Reading the interface between a nanobody and a cupin domain

The starting design is a 125-residue nanobody set against the C-terminal cupin domain of a type II phosphomannose isomerase from the Parcubacteria group.

Target sequence: MEALEVRELPWGREEVLIKTDTVAVKLITVKPGQRNSLQRHARRAESWTILSDAGGTVHIDEAEMPAKEGAMFSVPVGALHRFTAPPDAEMKILEVWSGECDQNDIERLEDDYGRV

Starting nanobody: QVQLVESGGGSVQAGGSLRLSCAASGNISNFQLMGWFRQGPGKEREGVASILRLISHPYYTDSVKGRFTISQDNAKNTIYLQMNSLKPEDTAMYFCAGIPSGNWDFDDPESYDYWGRGTQVTVSS

Two binder loops, CDR2 and CDR3, form the interface (numbering is sequential along each chain, with no antibody scheme). In CDR2, Leu52, Leu54 and Ile55 cover a largely nonpolar patch made of target Val25, Thr49, Leu51 and Leu94, while His57 and Tyr59 hydrogen-bond to the target's backbone. In CDR3, Trp104 and Phe106 form backbone-to-backbone hydrogen bonds with target Met72 and Gly70, respectively. Binder Asn103 hydrogen-bonds to target Ser74, and binder Asp107 makes a salt bridge with target Lys68.

All structures and binding outcomes here are computed, with no experiment behind them. Each trial makes substitutions in the best binder so far, called the parent sequence, and is compared with it.

Trial 1. In what direction, if any, would Ser56Gly + Trp104Phe move binding to the target?

Prediction: Upward. At CDR3 position 104, phenylalanine keeps the packing against target Thr49 and Met72 and the backbone bond to Met72. It gives up tryptophan's contact with Ala71 and rests against Gly70 instead of hydrogen-bonding to it. The smaller ring may fit better, but Gly56, which like the serine makes no lasting contact, could also help by letting CDR2 bend differently. Both substitutions enter the parent sequence.

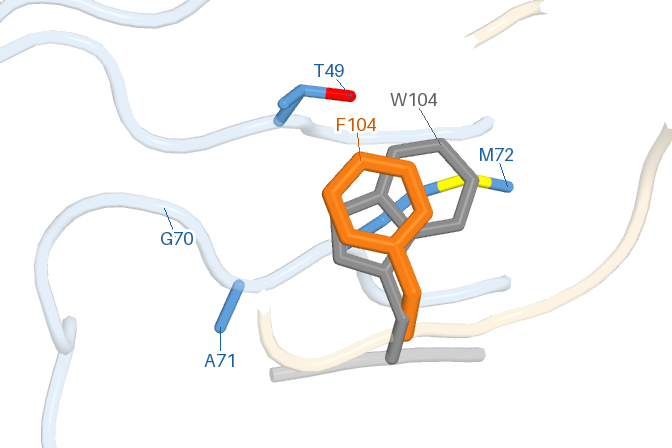
Trp104Phe, with the old side chain in gray, the new one in orange, and target Thr49, Gly70, Ala71 and Met72 in blue. Throughout, dashed lines are the polar contacts of just the one model drawn; the description keeps to bonds found in a majority of the models.

Trial 2. Say we put Arg53Leu + Asp105Ile into the binder. Gain, loss, or no real change in binding?

Prediction: Gain. The contacts do little to explain it. Position 53 in CDR2 has no stable partner before or after, and Ile105 in CDR3 only grazes target Lys68, Gly70 and Ala71, as the aspartate did. The salt bridge from binder Asp107 to Lys68 even disappears. Possibly an uncharged residue is easier to strip of water at the interface's rim. Both substitutions are carried forward.

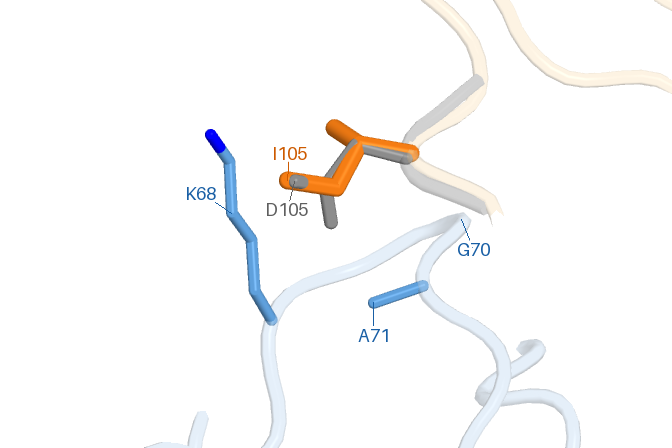
Asp105Ile beside target Lys68, Gly70 and Ala71.

Trial 3. After Ser101Pro + Asn103Phe + Phe106Trp, does binding to the target go down?

Prediction: Yes, a long way. All three lie in CDR3. Position 103 trades its hydrogen bond to target Ser74 for packing against Met72, and the parent's salt bridge between binder Lys65 and target Glu69 is lost. Trp106 holds target Gly70 as phenylalanine did, and position 101 still has no regular contact. The proline or the added bulk may distort the loop, but their effects cannot be separated here. The parent sequence stands.

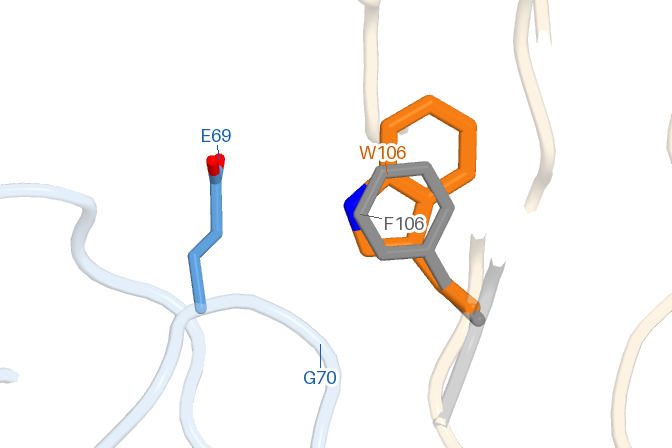
Phe106Trp beside target Glu69 and Gly70.

Trial 4. Would the Gln32Ser + Asn103Ser + Phe104Arg variant hurt the binder's grip on the target?

Prediction: Yes, it would weaken binding greatly. Where Phe104 sat against target Thr49, Gly70 and Met72, arginine only skims the last two. The backbone bonds from binder positions 104 and 106 both go, as does the contact of binder Leu52 with Thr49. Ser103 lies against Met72 instead of bonding to Ser74, and position 32 in CDR1 loses its faint touch on Met72. A charged, flexible side chain probably suits the ring's site poorly, although it is not tested alone. Nothing is kept.

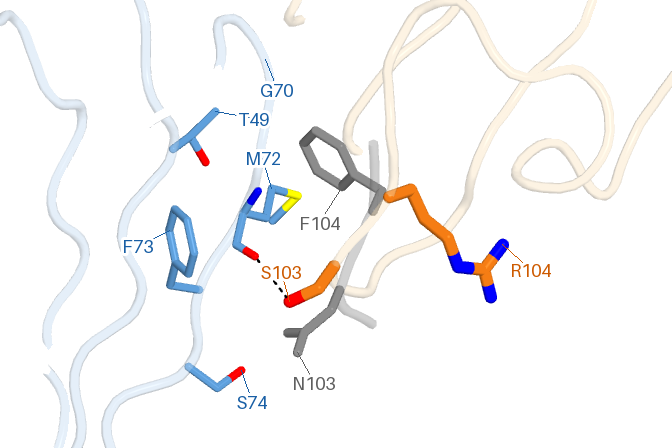
Phe104Arg + Asn103Ser with target Thr49, Gly70, Met72, Phe73 and Ser74.

Trial 5. Is it true that His57Glu + Gly102Arg would leave binding unaffected?

Prediction: No, binding would drop sharply. In the parent, His57 lies against target Leu51 and hydrogen-bonds to its backbone, while Gly102 in CDR3 brushes target Met72. The variant cannot be placed reliably on the target, so its contacts are unknown. Glutamate may put an unwelcome charge beside the leucine, or CDR3 may need glycine's small size and flexibility. The parent sequence is retained.

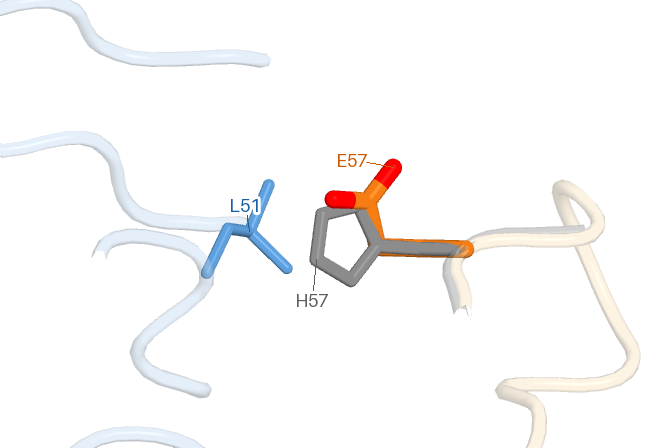
His57Glu near target Leu51, with the variant overlaid on the parent's pose.

Trial 6. Which way, if at all, would Leu54Val + Tyr59Ile + Ile105Leu move binding?

Prediction: Steeply downward. The shorter Val54 leaves target Val25 and makes only glancing contact with Met1, Ile18 and Leu94. Ile59 still meets target Glu69 and Gly70, but loses tyrosine's hydrogen bond to the Ile50 backbone and its packing against Leu51. Leu105 settles onto target Ala71, yet binder Ile55 slips off Leu51 and binder Phe104 off Gly70. Reduced reach in CDR2 is a plausible cause. The substitutions are dropped.

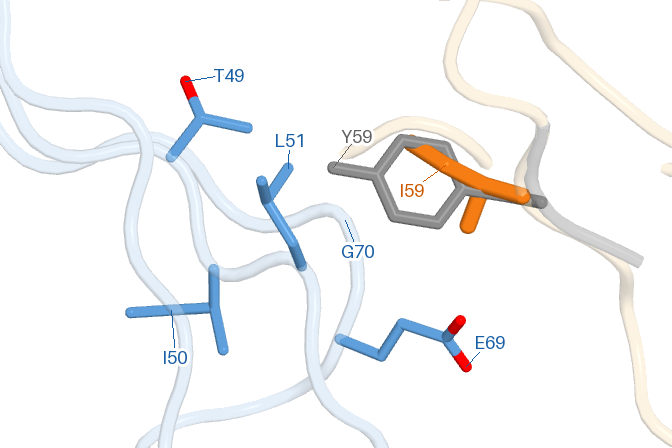
Tyr59Ile with target Thr49, Ile50, Leu51, Glu69 and Gly70.

Trial 7. Suppose the binder carries Leu52Lys + Leu54Met + Tyr59Lys. Gain, loss, or no real change in binding?

Prediction: A large loss. No trustworthy bound arrangement emerges. In the parent, the two leucines cover target Thr49, Leu94 and Val25, and Tyr59 supplies both a ring and a hydrogen bond. Burying two lysines on this mostly nonpolar surface is likely to be costly, even with target Glu69 nearby, while the methionine's part is unclear. The parent sequence stays.

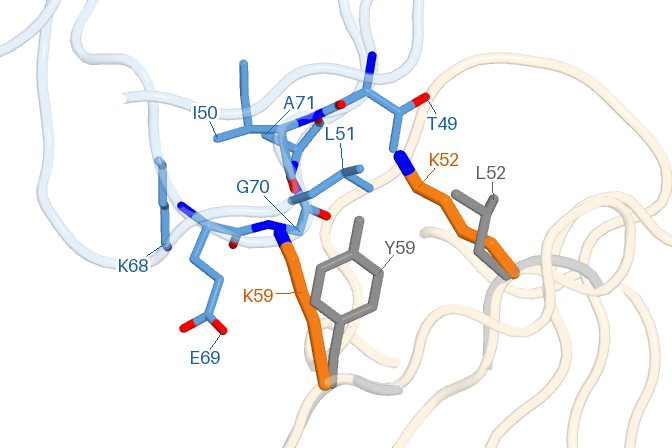
Tyr59Lys + Leu52Lys overlaid on the parent's pose, among target residues including Thr49, Ile50, Leu51, Glu69 and Gly70.

Trial 8. With Asn103Val + Phe104Trp + Phe106Trp, does binding fall?

Prediction: Yes, it falls. Val103 leans on target Met72 in place of the bond to Ser74. Both tryptophans keep the contacts of the phenylalanines they replace, but binder Tyr59 loses its packing against target Leu51, and binder Lys65 its salt bridge with target Glu69. The larger rings may nudge their neighbours out of position, though valine could contribute too. None of the three is adopted.

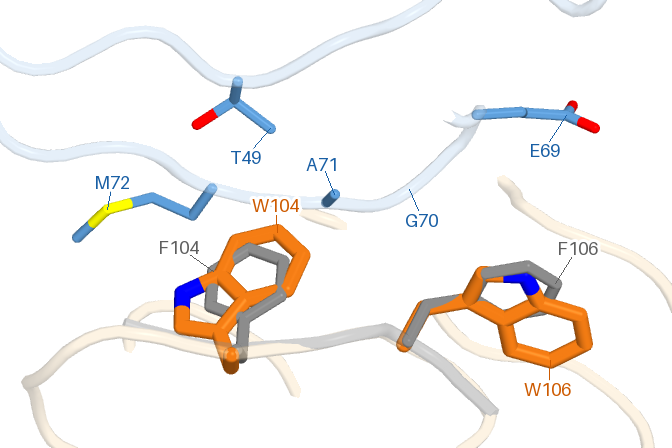
Phe104Trp + Phe106Trp with target Thr49, Glu69, Gly70, Ala71 and Met72.

Trial 9. Would Tyr59Thr + Phe104Tyr loosen the binder's hold?

Prediction: Yes, severely. The modelled complex is too uncertain for new contacts to be read. Threonine has a hydroxyl, but is probably too short to reproduce tyrosine's bond to target Ile50 or its broad packing. Tyr104 adds a polar group to a ring that sat against target Thr49 and Met72, where it may find no partner. Either could be responsible, and neither is kept.

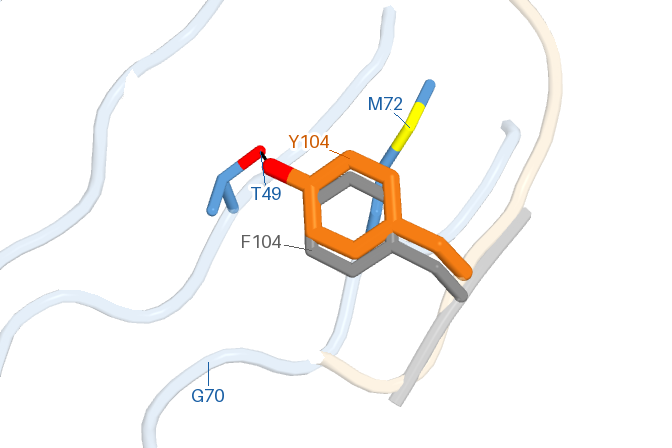
Phe104Tyr with target Thr49, Gly70 and Met72.

Trial 10. Would binding be unaffected by Ile55Trp + Gly102Met?

Prediction: No, it would drop a great deal. The parent's Ile55 nestles against target Leu51 and Leu94, and the variant finds no dependable placement. Tryptophan is hydrophobic but may be too large for that space. As in trial 5, Gly102 is also replaced by a long side chain next to target Met72, so crowding there is an equally fair reading. The parent sequence is unchanged.

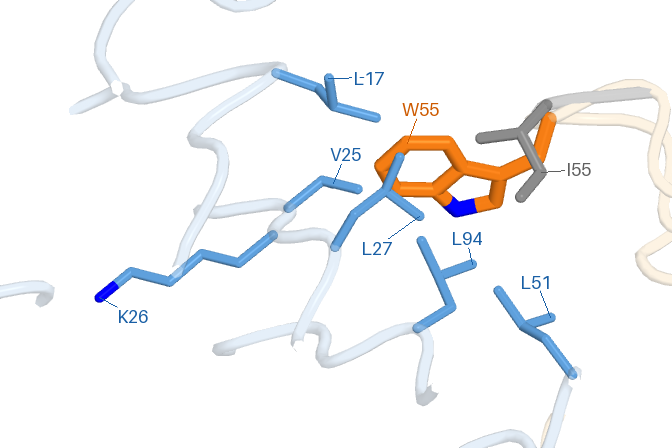
Ile55Trp overlaid on the parent's pose, with target Leu17, Val25, Lys26, Leu27, Leu51 and Leu94.

Trial 11. In what direction, if any, would Ile99Val + Asn103Pro + Asp108Glu shift binding?

Prediction: Upward. Within CDR3, position 99 remains without a steady partner, Glu108 just reaches target Lys68, and Pro103 lightly touches target Met72 and Ser74. The hydrogen bond to Ser74 is gone, as is the salt bridge from binder Lys65 to target Glu69, so neither appears essential. These contacts do not account for the gain, though proline may hold the loop in a useful shape. All three substitutions join the parent sequence.

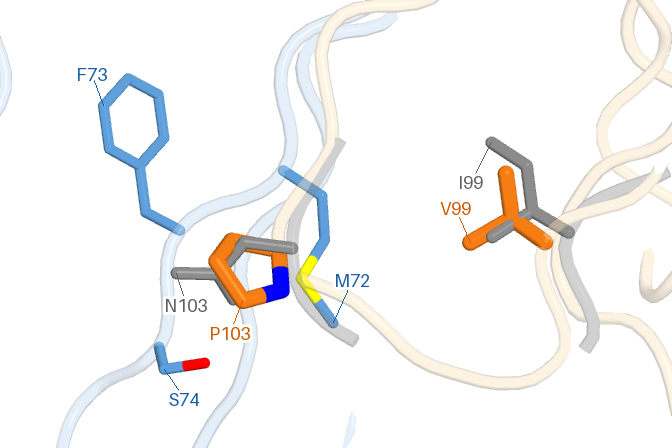
Asn103Pro + Ile99Val with target Met72, Phe73 and Ser74.

Trial 12. Say we introduce Asn30Asp + Pro100Gln + Phe106Trp. Gain, loss, or no real change in binding?

Prediction: No real change. Positions 30 in CDR1 and 100 in CDR3 make no persistent contact in either form. Trp106 preserves the packing and backbone bond with target Gly70, a reminder that a main-chain bond can survive a change of side chain. Binder Ile55 picks up target Met1, while binder Tyr59 lets go of target Leu51. The parent sequence stands.

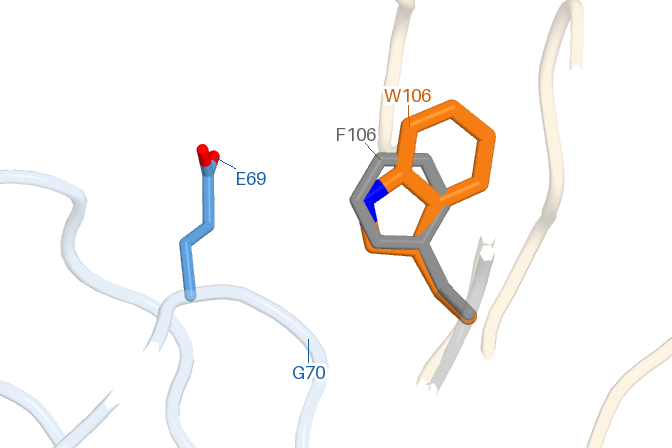
Phe106Trp next to target Glu69 and Gly70.

Trial 13. After Phe106Trp + Asp113Ala, does binding go down?

Prediction: No, it stays level. Position 113 in CDR3 does not engage the target steadily, with or without its charge. Trp106 again holds target Gly70, and binder Tyr59 again loses target Leu51. The extra ring area seems to buy nothing, and the parent sequence is kept.

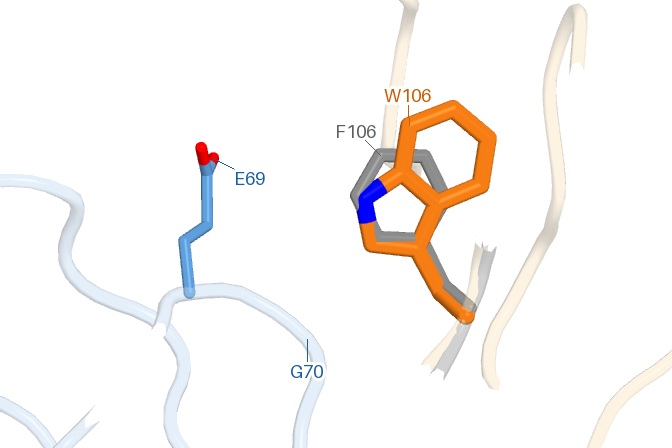
Target Glu69 and Gly70 alongside the binder's Phe106Trp.

Trial 14. Would Gln32Asn + Pro100Gln + Phe106Trp hurt the binder's grip?

Prediction: No, binding should hold steady. Asn32 grazes target Met72 as glutamine did, and Gln100 finds no stable partner. Trp106 retains target Gly70, with the same loss of packing between binder Tyr59 and target Leu51. Modest changes at the periphery appear to be tolerated, but none is carried forward.

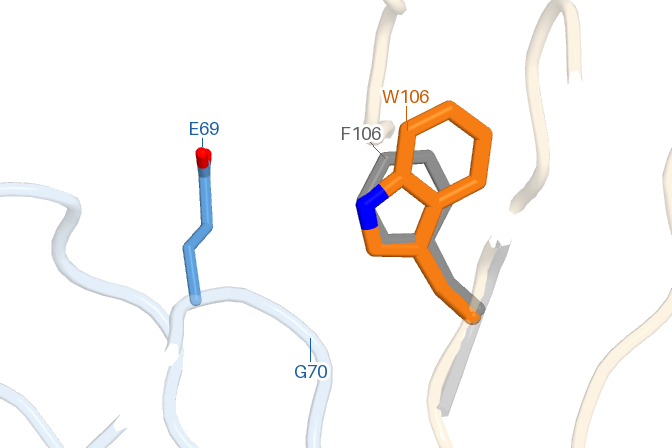
Close-up of Phe106Trp with target Glu69 and Gly70.

Trial 15. Is it true that Gln32Asn + Phe106Trp + Asp113Ala would leave binding unaffected?

Prediction: Yes, essentially. Asn32 still brushes target Met72, Ala113 has no lasting contact, and Trp106 keeps target Gly70 while binder Tyr59 comes off target Leu51. Trp106 recurs in variants that stay level, which suggests that the declines in trials 3 and 8 owe more to its companions, although the parent differed there. The parent sequence remains.

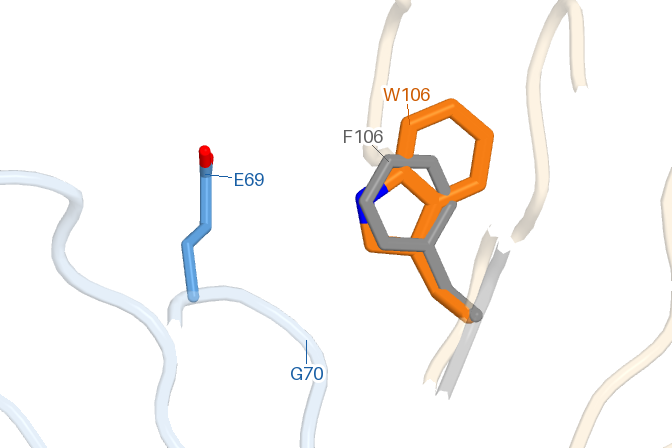
Phe106Trp shown against target Glu69 and Gly70.

The best design overall comes from trial 11 and carries Arg53Leu + Ser56Gly + Ile99Val + Asn103Pro + Trp104Phe + Asp105Ile + Asp108Glu. It is predicted to bind far better than the start, and its interface is modelled with confidence.

Final nanobody: QVQLVESGGGSVQAGGSLRLSCAASGNISNFQLMGWFRQGPGKEREGVASILLLIGHPYYTDSVKGRFTISQDNAKNTIYLQMNSLKPEDTAMYFCAGVPSGPFIFDEPESYDYWGRGTQVTVSS

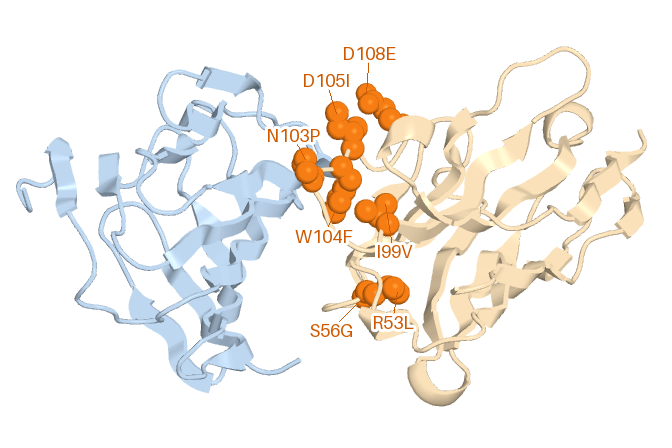
The whole final complex, with the target in pale blue, the binder in pale orange and the side chains that differ from the start as orange spheres.

In the binder's CDR2, the predictions favor medium-sized aliphatic side chains: Leu52 on target Thr49, Leu54 on Val25, and Ile55 on Leu51 and Leu94. Beside them they favor rings that both pack and hydrogen-bond, with His57 reaching the backbone of target Leu51 and Tyr59 that of Ile50.

In CDR3 they favor Phe104 against target Thr49 and Met72, and phenylalanine or tryptophan at 106, with these two positions bonded through their backbones to Met72 and Gly70. Gly102, Pro103 and Ile105, which ends up against target Lys68, complete the preferred loop. The salt bridges seen along the way look dispensable.

The predictions discourage charge at binder positions 52, 57, 59 and 104, shorter side chains at 54 and 59, extra bulk at 55 and 102, and larger or more polar rings at 104. Because every trial combines substitutions, each of these preferences is an inference from the group it appeared in.